Target, a DUF3572 family protein or one domain of it: MQQDQAEALAVQALAFIASDPELLPRFLSLTGIEADQIRQAAREPGFLAGVLQFILAHEPTLIRFSEETQTDPALVSRALNALPFGDNRYEQSI

Starting nanobody: DVQLVESGGGLVQPGGSLRLSCAASESISGIFRLAWYRQGPGEQRELVAVIYFLGRTKYADSVKGRFTISRDNAKNMVYLLMSNLRPEDTAVYYCNRDPNAPWGQGTQVTVSS

Here is the predicted structure of the unmutated complex.
């Protein structure tokens, strides 16, 4: 998977989180940011990888994301590995 | 998961200082929240300090003004600088990203005259 494709998937995941009234508060609590800081955070190295890690960490969330976006769950894990600062542990598990 | 290994504990006199280190096996740049916890003898594990993605920090009231958490993403390190140590700070200290993630062995801090 190319990095551009992985970045696009991570942005799609961020939009999915931002549109969900239960996920968004949990995401903001975990990141320690306010909603108006998301653009600032997205410019920092590692943020997009962290977004995919958030999706991957909770299987029901991953399944729902995959169904709503027509994305193979295995692609989310591969996208994480293709991002800067991605979590190689998921790559090793697949 | 990323493995987190604590070090830097030891025996120290009241009023002393100590810096704990937490070495990560993989990049921490994508980890949104990193924290130090401690568990004293016969006590429950408690949150001591948190550092978030943009560098915001939070501290337990019992350590405010005495402890400083920091992260060095380039070195994959988290630190806890402890100063003006007291006997009640005696505990095993743990670093972790999430209370539900596996715990390391921790590092023992003993504050005793």
């Amino acid at each position: 998977m190319q990095q551009d494709q992985a970045e696009a998937l991570a942005v799609q995941a961020l939009a999915f989180i931002a549109s969900d009234p239960e996920l968004l508060p949990r995401f903001l609590s975990l990141t320690g940011i306010e909603a108006d800081q998301i653009r600032q955070a997205a410019r920092e190295p590692g943020f997009l990888a962290g977004v995919l890690q958030f999706i991957l960490a909770h299987e029901p969330t991953l399944i729902r994301f995959s169904e709503e976006t027509q994305t193979d769950p295995a692609l989310v894990s591969r996208a994480l590995n293709a991002l800067p600062f991605g979590d190689n542990r998921y790559e090793q598990s697949i | 998961d990323v493995q987190l290994v604590e070090s830097g504990g030891g025996l120290v006199q009241p009023g002393g200082s100590l810096r704990l280190s937490c070495a990560a096996s993989e990049s921490i740049s994508g980890i949104f929240r990193l924290a130090w916890y401690r568990q004293g003898p016969g006590e429950q594990r408690e949150l001591v300090a948190v550092i978030y993605f943009l560098g915001r920090t939070k501290y337990a009231d019992s350590v405010k003004g005495r402890f400083t958490i920091s992260r060095d993403n380039a070195k994959n390190m988290v630190y806890l600088l402890m100063s003006n140590l007291r006997p009640e700070d005696t505990a095993v200290y743990y670093c972790n990203r999430d209370p539900n993630a596996p715990w390391g062995q921790g590092t023992q801090v003993t504050v005793s005259s």

The site combined helical target residues (Phe27, Ser29 to Thr31, Phe47, Ala49 to Val51) with loops carrying Gly32, Ile33, Glu44 to Gly46 and parts of the stretch from Phe85 to Tyr90. Numbering is sequential along each chain, with no antibody scheme. Mutated residues are always the nanobody's, and the residues they touch are the target's. All structures and binding outcomes here are computational predictions, and none was measured.

The starting design was the first reference. Round one put phenylalanine in place of Ser27, histidine in place of Tyr52, valine in place of Phe53 and serine in place of Arg56. Ser27 lay against target Phe85, Tyr52 covered Leu30 to Gly32, Phe53 touched Ala41, Glu44, Gly46 and Phe47, and Arg56 was peripheral. The calculation strongly disfavored the variant and gave no reliable pose. Shrinking two neighboring CDR2 aromatics may have cost too much packing.

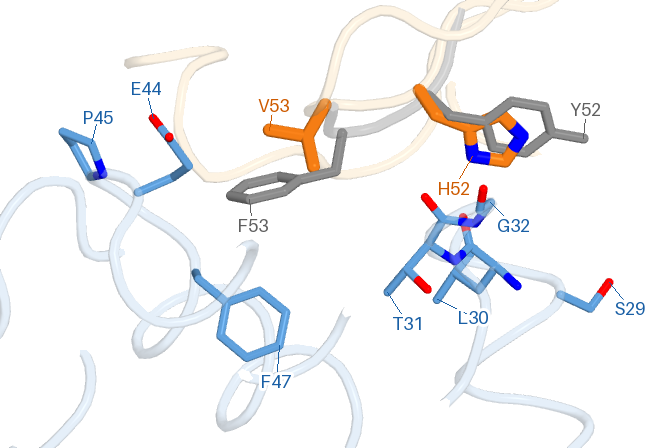
Valine in place of Phe53 and histidine in place of Tyr52, overlaid on the earlier pose near target Leu30, Thr31 and Phe47, with old side chains gray, new ones orange and the target blue. Throughout, dashed lines are the polar contacts of just the one model drawn; the discussion ignores those that don't recur across predictions.

Round two tried tyrosine in place of Ser29, asparagine in place of Gly30, serine in place of Leu54 and lysine in place of Arg56. Ser29 touched target Phe85 and Leu54 met Ile33, Gln37 and Ala41, while the other two only grazed the surface. Predicted binding improved, and this became the reference. Tyr29 lay against Pro45 and Phe85, and Asn30 touched Gly46 and Ala49 and hydrogen-bonded to the Phe85 backbone. Ser54 bonded to the backbone of Thr31 and Gly32, while Lys56 stayed marginal. Small polar side chains probably suited these exposed stretches of backbone, though no single mutation could be credited.

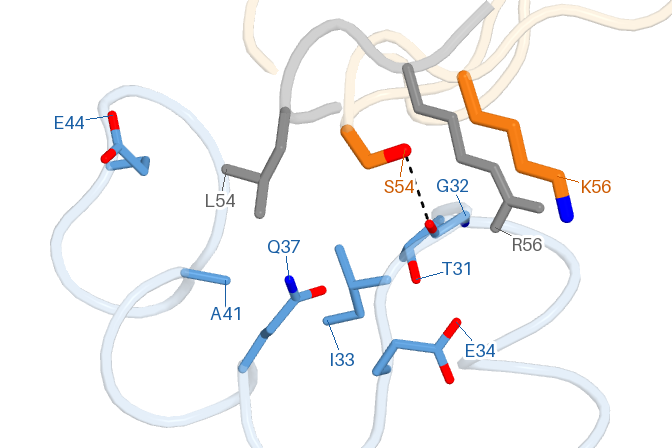
Serine in place of Leu54 and lysine in place of Arg56, near target Thr31, Gly32 and Ile33.

Round three used serine in place of Tyr29, arginine in place of Tyr52, leucine in place of Ser54 and glycine in place of Lys56. Between them, the old residues touched target Pro45, Phe85 and Leu30 to Ile33. A much weaker binder was expected, and the complex could not be modelled confidently. Giving up both the Tyr29 ring and the Ser54 hydroxyl was a plausible cause.

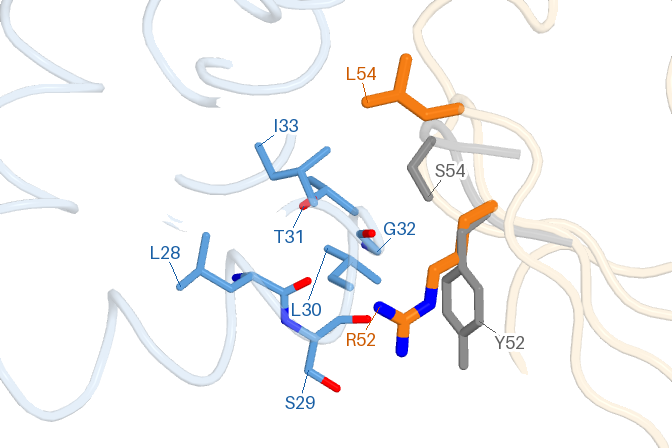
Arginine in place of Tyr52 and leucine in place of Ser54, overlaid on the earlier pose beside target Ser29 to Ile33.

Round four placed leucine in place of Glu26, which touched target Asn88, and tryptophan in place of Phe53, which rested on Thr31, Glu44 and Phe47. Predicted binding was essentially unchanged, so the reference stayed. Leu26 met Asp87, and Trp53 kept the backbone bond to Thr31 while also reaching Ile33 and Ala41. There seemed to be room for a larger ring, but no clear reward.

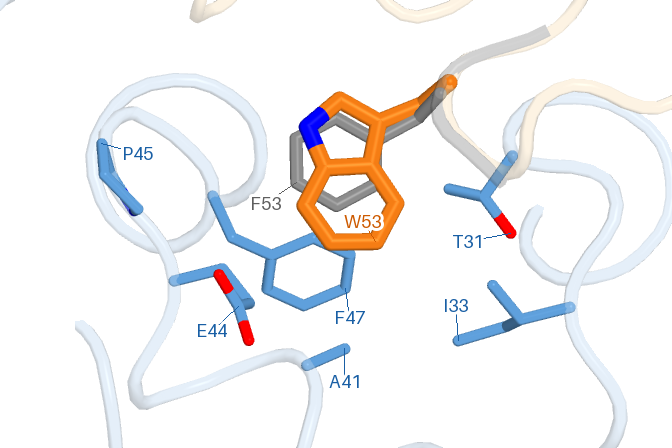
Tryptophan in place of Phe53, among target Thr31, Ile33, Ala41 and Phe47.

Round five combined serine in place of Tyr29, glycine in place of Asn30, lysine in place of Tyr52 and leucine in place of Ser54. The first pair had engaged the target around Pro45 and Phe85, the second along Leu30 to Ile33. The set was predicted to be very harmful, leaving the pose uncertain. Both patches had probably been weakened at once.

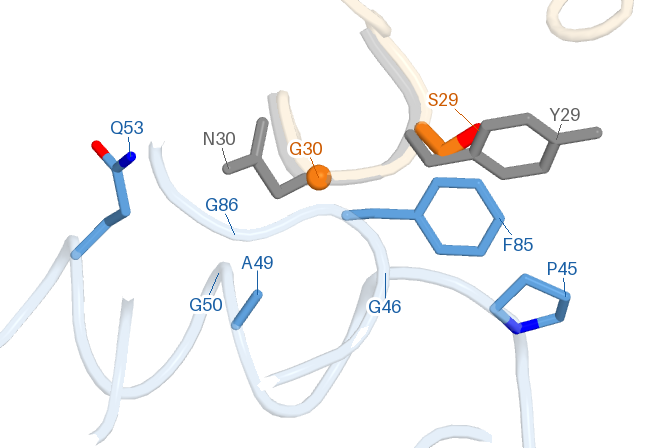
Glycine in place of Asn30 and serine in place of Tyr29, overlaid on the earlier pose near target Pro45, Gly46 and Phe85.

Round six had leucine in place of Phe32 and tyrosine in place of Phe53. Phe32 sat among target Phe27, Leu30, Thr31, Phe47 and Gly50, and Phe53 shared Thr31 and Phe47 with it. Predicted binding fell sharply, with no dependable pose. Leucine may have underfilled this hydrophobic hollow, or the added hydroxyl may have fitted poorly nearby.

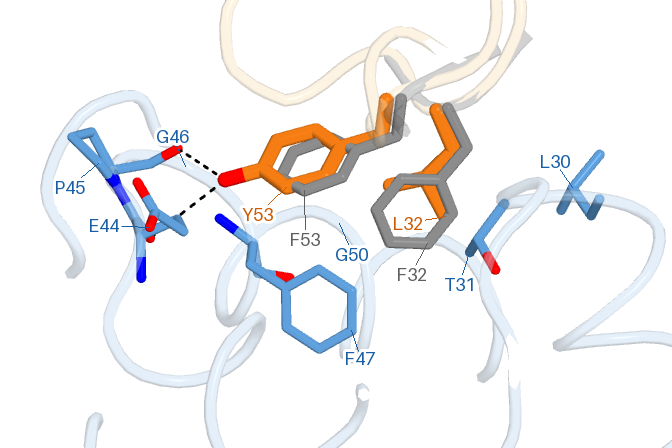
Leucine in place of Phe32 and tyrosine in place of Phe53, near target Leu30, Thr31 and Phe47.

Round seven introduced glutamate in place of Lys58 in CDR2 and in place of Pro99 in CDR3, neither of which touched the target consistently. The calculation favored the pair, and it entered the reference. The glutamates made no steady contact either, so the interface did not explain the gain.

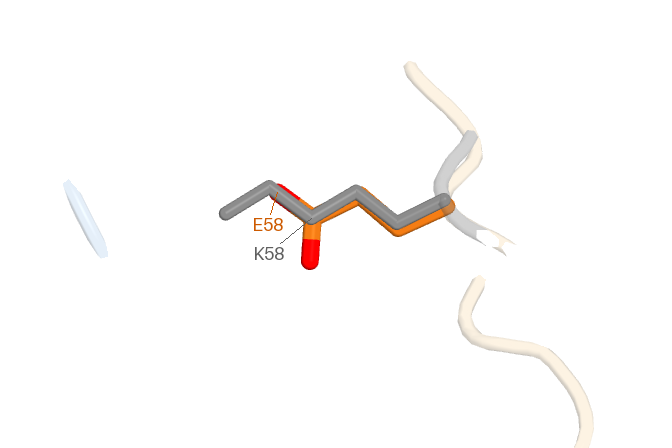
Glutamate in place of Lys58, with no target residue close enough to draw.

Round eight paired leucine in place of Glu26, by then just brushing target Asn88, with arginine in place of Tyr52, which covered Leu30 to Gly32. A stronger binder was expected, and both were carried forward. Leu26 only skimmed Asp87, but Arg52 hydrogen-bonded to the backbone of target Ser29 and Leu30. Carbonyls exposed at a helix end are good partners for arginine, making it the likelier contributor. Its poor showing in round three may therefore have reflected the accompanying mutations.

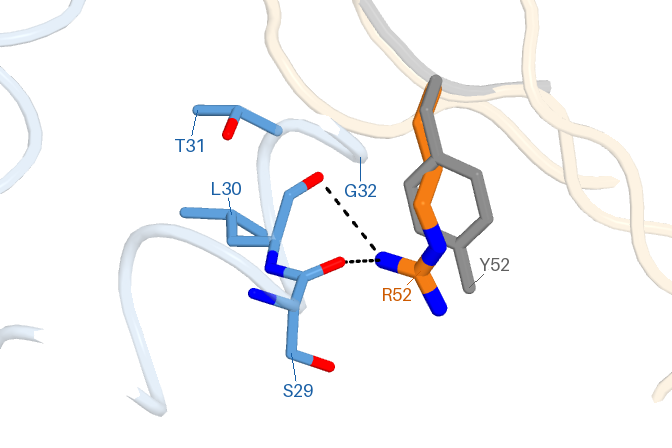
Arginine in place of Tyr52, beside target Ser29, Leu30, Thr31 and Gly32.

Round nine tested proline in place of Asn30 and phenylalanine in place of Arg52, residues bonded to the target backbone at Phe85 and at Ser29 and Leu30, respectively. This was strongly disfavored by the calculation, and no trustworthy pose emerged. Neither new side chain could donate a hydrogen bond, and proline may also have distorted CDR1.

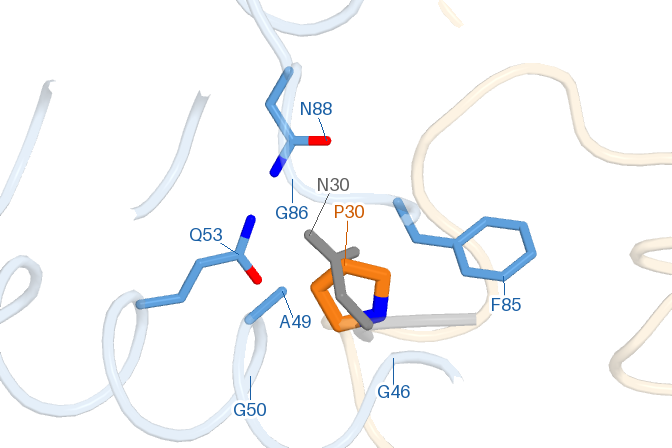
Proline in place of Asn30, near target Gly46, Ala49 and Phe85.

Round ten brought phenylalanine in place of Ser27, alanine in place of Asn30, threonine in place of Arg52 and asparagine in place of Ser54. Ser27 lay against target Phe85, and the other three all bonded to target backbone. Predicted binding was greatly reduced and the pose was unresolved. Threonine and asparagine are polar too, but may have had the wrong reach.

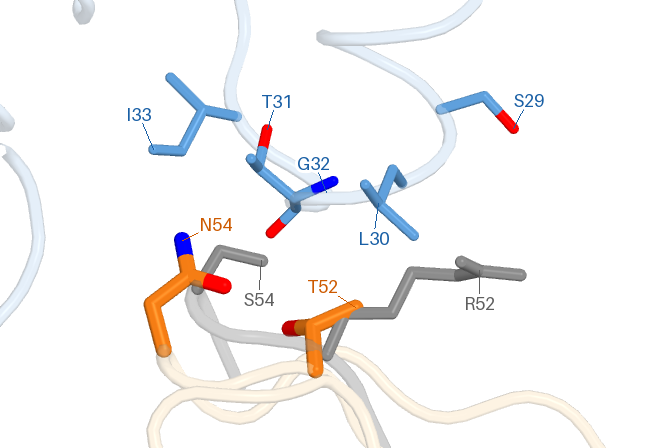
Threonine in place of Arg52 and asparagine in place of Ser54, overlaid on the earlier pose along target Ser29 to Ile33.

Round eleven set glutamate in place of Leu26, serine in place of Tyr29, and glycine in place of both Asn30 and Ser54. Leu26 was marginal, while the others held target Pro45, Phe85 and Thr31 to Ile33. The mutations were predicted to be very harmful. The nanobody still docked, but its positions 26, 29 and 30 merely grazed the target, and Gly54 kept only the main-chain bond to Thr31. The lost packing and side-chain bonds probably accounted for the drop.

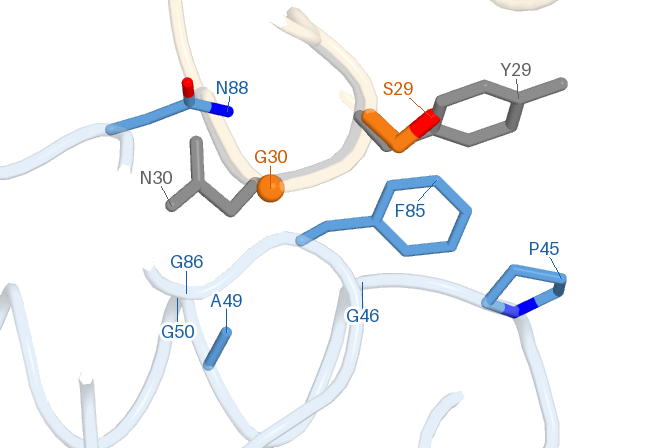
Glycine in place of Asn30 and serine in place of Tyr29, near target Pro45, Gly46 and Phe85.

Round twelve took phenylalanine in place of Asn30, tryptophan in place of Phe32, tyrosine in place of Phe53 and glycine in place of Arg97. These had engaged, in order, the target's Phe85 backbone, its hydrophobic hollow, the hollow's rim and Tyr90. A far weaker binder was expected. Trp32 reached further, to target Phe54, and Tyr53 traded Glu44 for Ile33, but Phe30 made no bond to Phe85 and Gly97 lost contact. The pose shifted, suggesting that the added bulk displaced the nanobody.

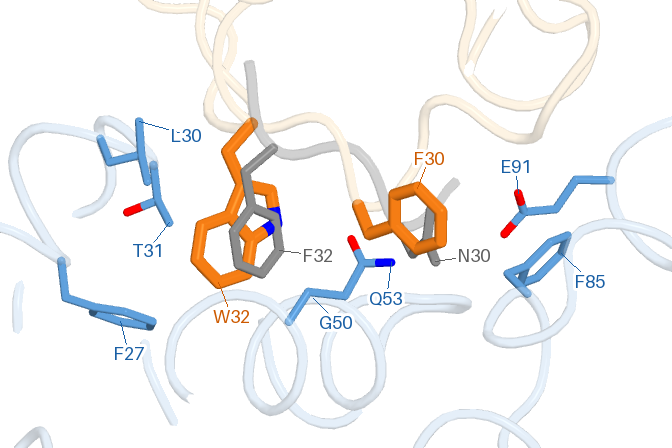
Tryptophan in place of Phe32 and phenylalanine in place of Asn30, near target Phe27, Leu30, Gly50 and Phe85.

Round thirteen put glutamate in place of Leu26, serine in place of Tyr29, proline in place of Ser54 and arginine in place of Lys56. Tyr29 lay on target Pro45 and Phe85, Ser54 bonded to Thr31 and Gly32, and the others were peripheral. The calculation heavily disfavored this variant and could not place it reliably. Proline has neither a hydroxyl nor a backbone NH, which may have compounded the loss of the tyrosine.

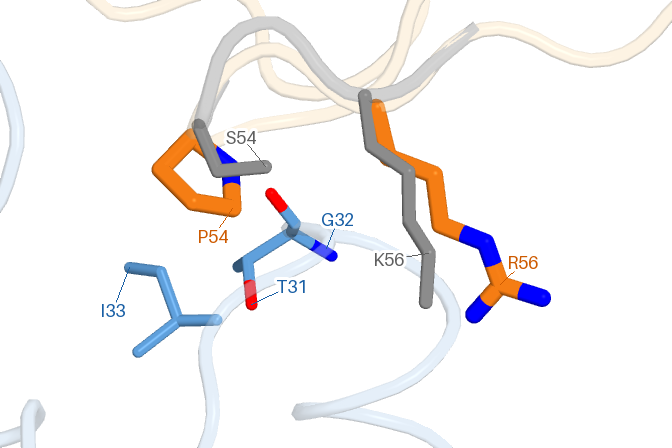
Proline in place of Ser54 and arginine in place of Lys56, overlaid on the earlier pose beside target Thr31 to Ile33.

Round fourteen reworked CDR1, with asparagine in place of Ser27, phenylalanine in place of Asn30, glutamate in place of Ile31 and glutamine in place of Phe32. The first two touched target Phe85, Ile31 had no steady partner, and Phe32 filled the hollow. Predicted binding dropped steeply, without a credible pose. A polar amide was probably a poor match for that greasy surface.

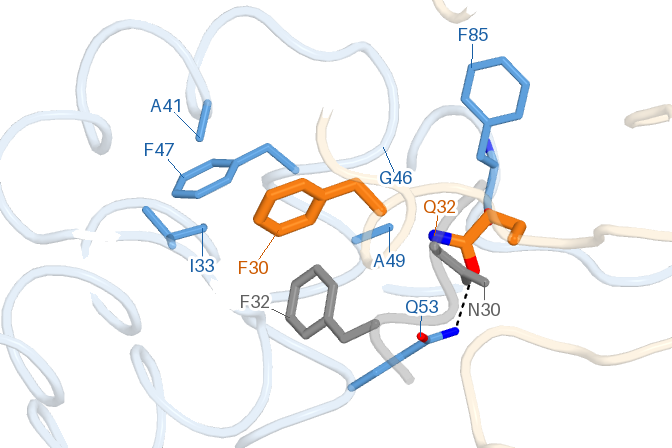
Phenylalanine in place of Asn30 and glutamine in place of Phe32, near target Gly46, Phe47 and Phe85.

Round fifteen tried tryptophan in place of Phe53, which lay on target Thr31, Glu44 and Phe47, and asparagine in place of Arg97, which touched Tyr90. The pair was predicted to be harmless but no help, and was not kept. Trp53 again added Ile33 and Ala41, while Asn97 lost contact, suggesting that Tyr90 contributed little.

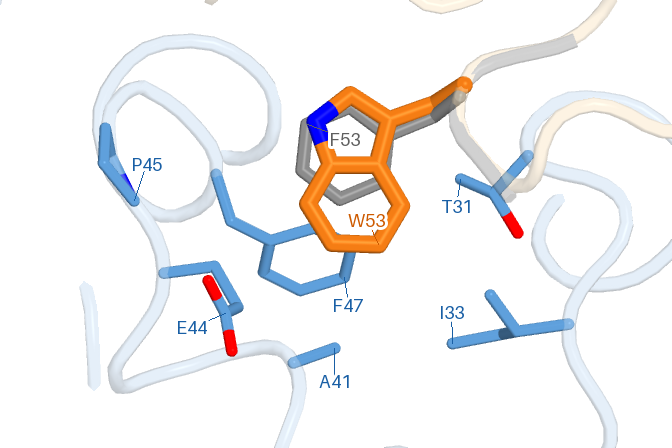
Tryptophan in place of Phe53, near target Ile33, Ala41, Glu44 and Phe47.

Round sixteen used isoleucine in place of Asn30, methionine in place of Phe32, histidine in place of Arg52 and tyrosine in place of Phe53. Asn30 and Arg52 bonded to target backbone, and the phenylalanines shared Thr31 and Phe47. Predicted binding was much reduced, and the pose was uncertain. Polar and hydrophobic anchors had changed together, so the cause could not be singled out.

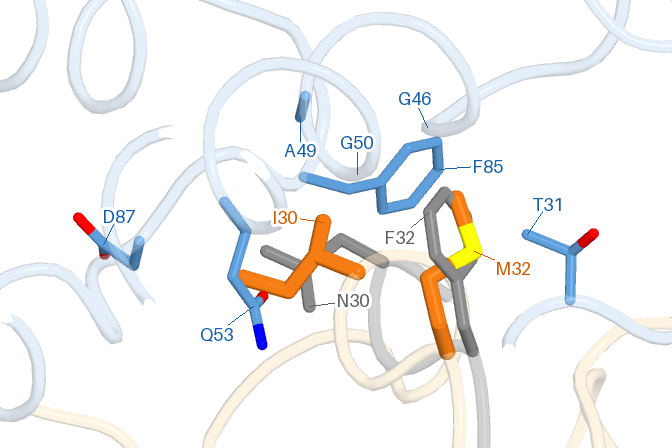
Methionine in place of Phe32 and isoleucine in place of Asn30, near target Thr31, Gly50 and Phe85.

The best design was the round-eight reference, carrying Leu26, Tyr29, Asn30, Arg52, Ser54, Lys56, Glu58 and Glu99. It had a confidently modelled interface and was expected to be a much stronger binder than the start.

Final nanobody: DVQLVESGGGLVQPGGSLRLSCAASLSIYNIFRLAWYRQGPGEQRELVAVIRFSGKTEYADSVKGRFTISRDNAKNMVYLLMSNLRPEDTAVYYCNRDENAPWGQGTQVTVSS

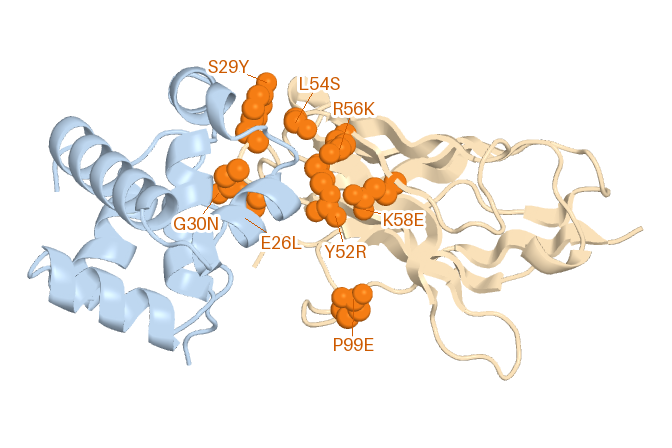
The final complex, with the target pale blue, the nanobody pale orange and the side chains that differ from the start as orange spheres.

For this target, the predictions favored an aromatic core flanked by hydrogen bonds to exposed backbone. The core was the nanobody's Phe32, in the hollow around target Phe27, Leu30 and Phe47, with phenylalanine or tryptophan beside it at position 53. On one flank, the preferred residues were Tyr29 against target Pro45 and Phe85, and Asn30 donating to the Phe85 backbone. On the other, they were the long Arg52 and the small Ser54, bonding along target Ser29 to Gly32. Nanobody positions 26 and 97 seemed more tolerant, and the glutamates at 58 and 99 were favored for reasons the contacts did not reveal. The predictions argued against replacing Phe32, shrinking Tyr29 or removing the hydrogen-bonding side chains at 30, 52 and 54, although each of these was tested only alongside other mutations.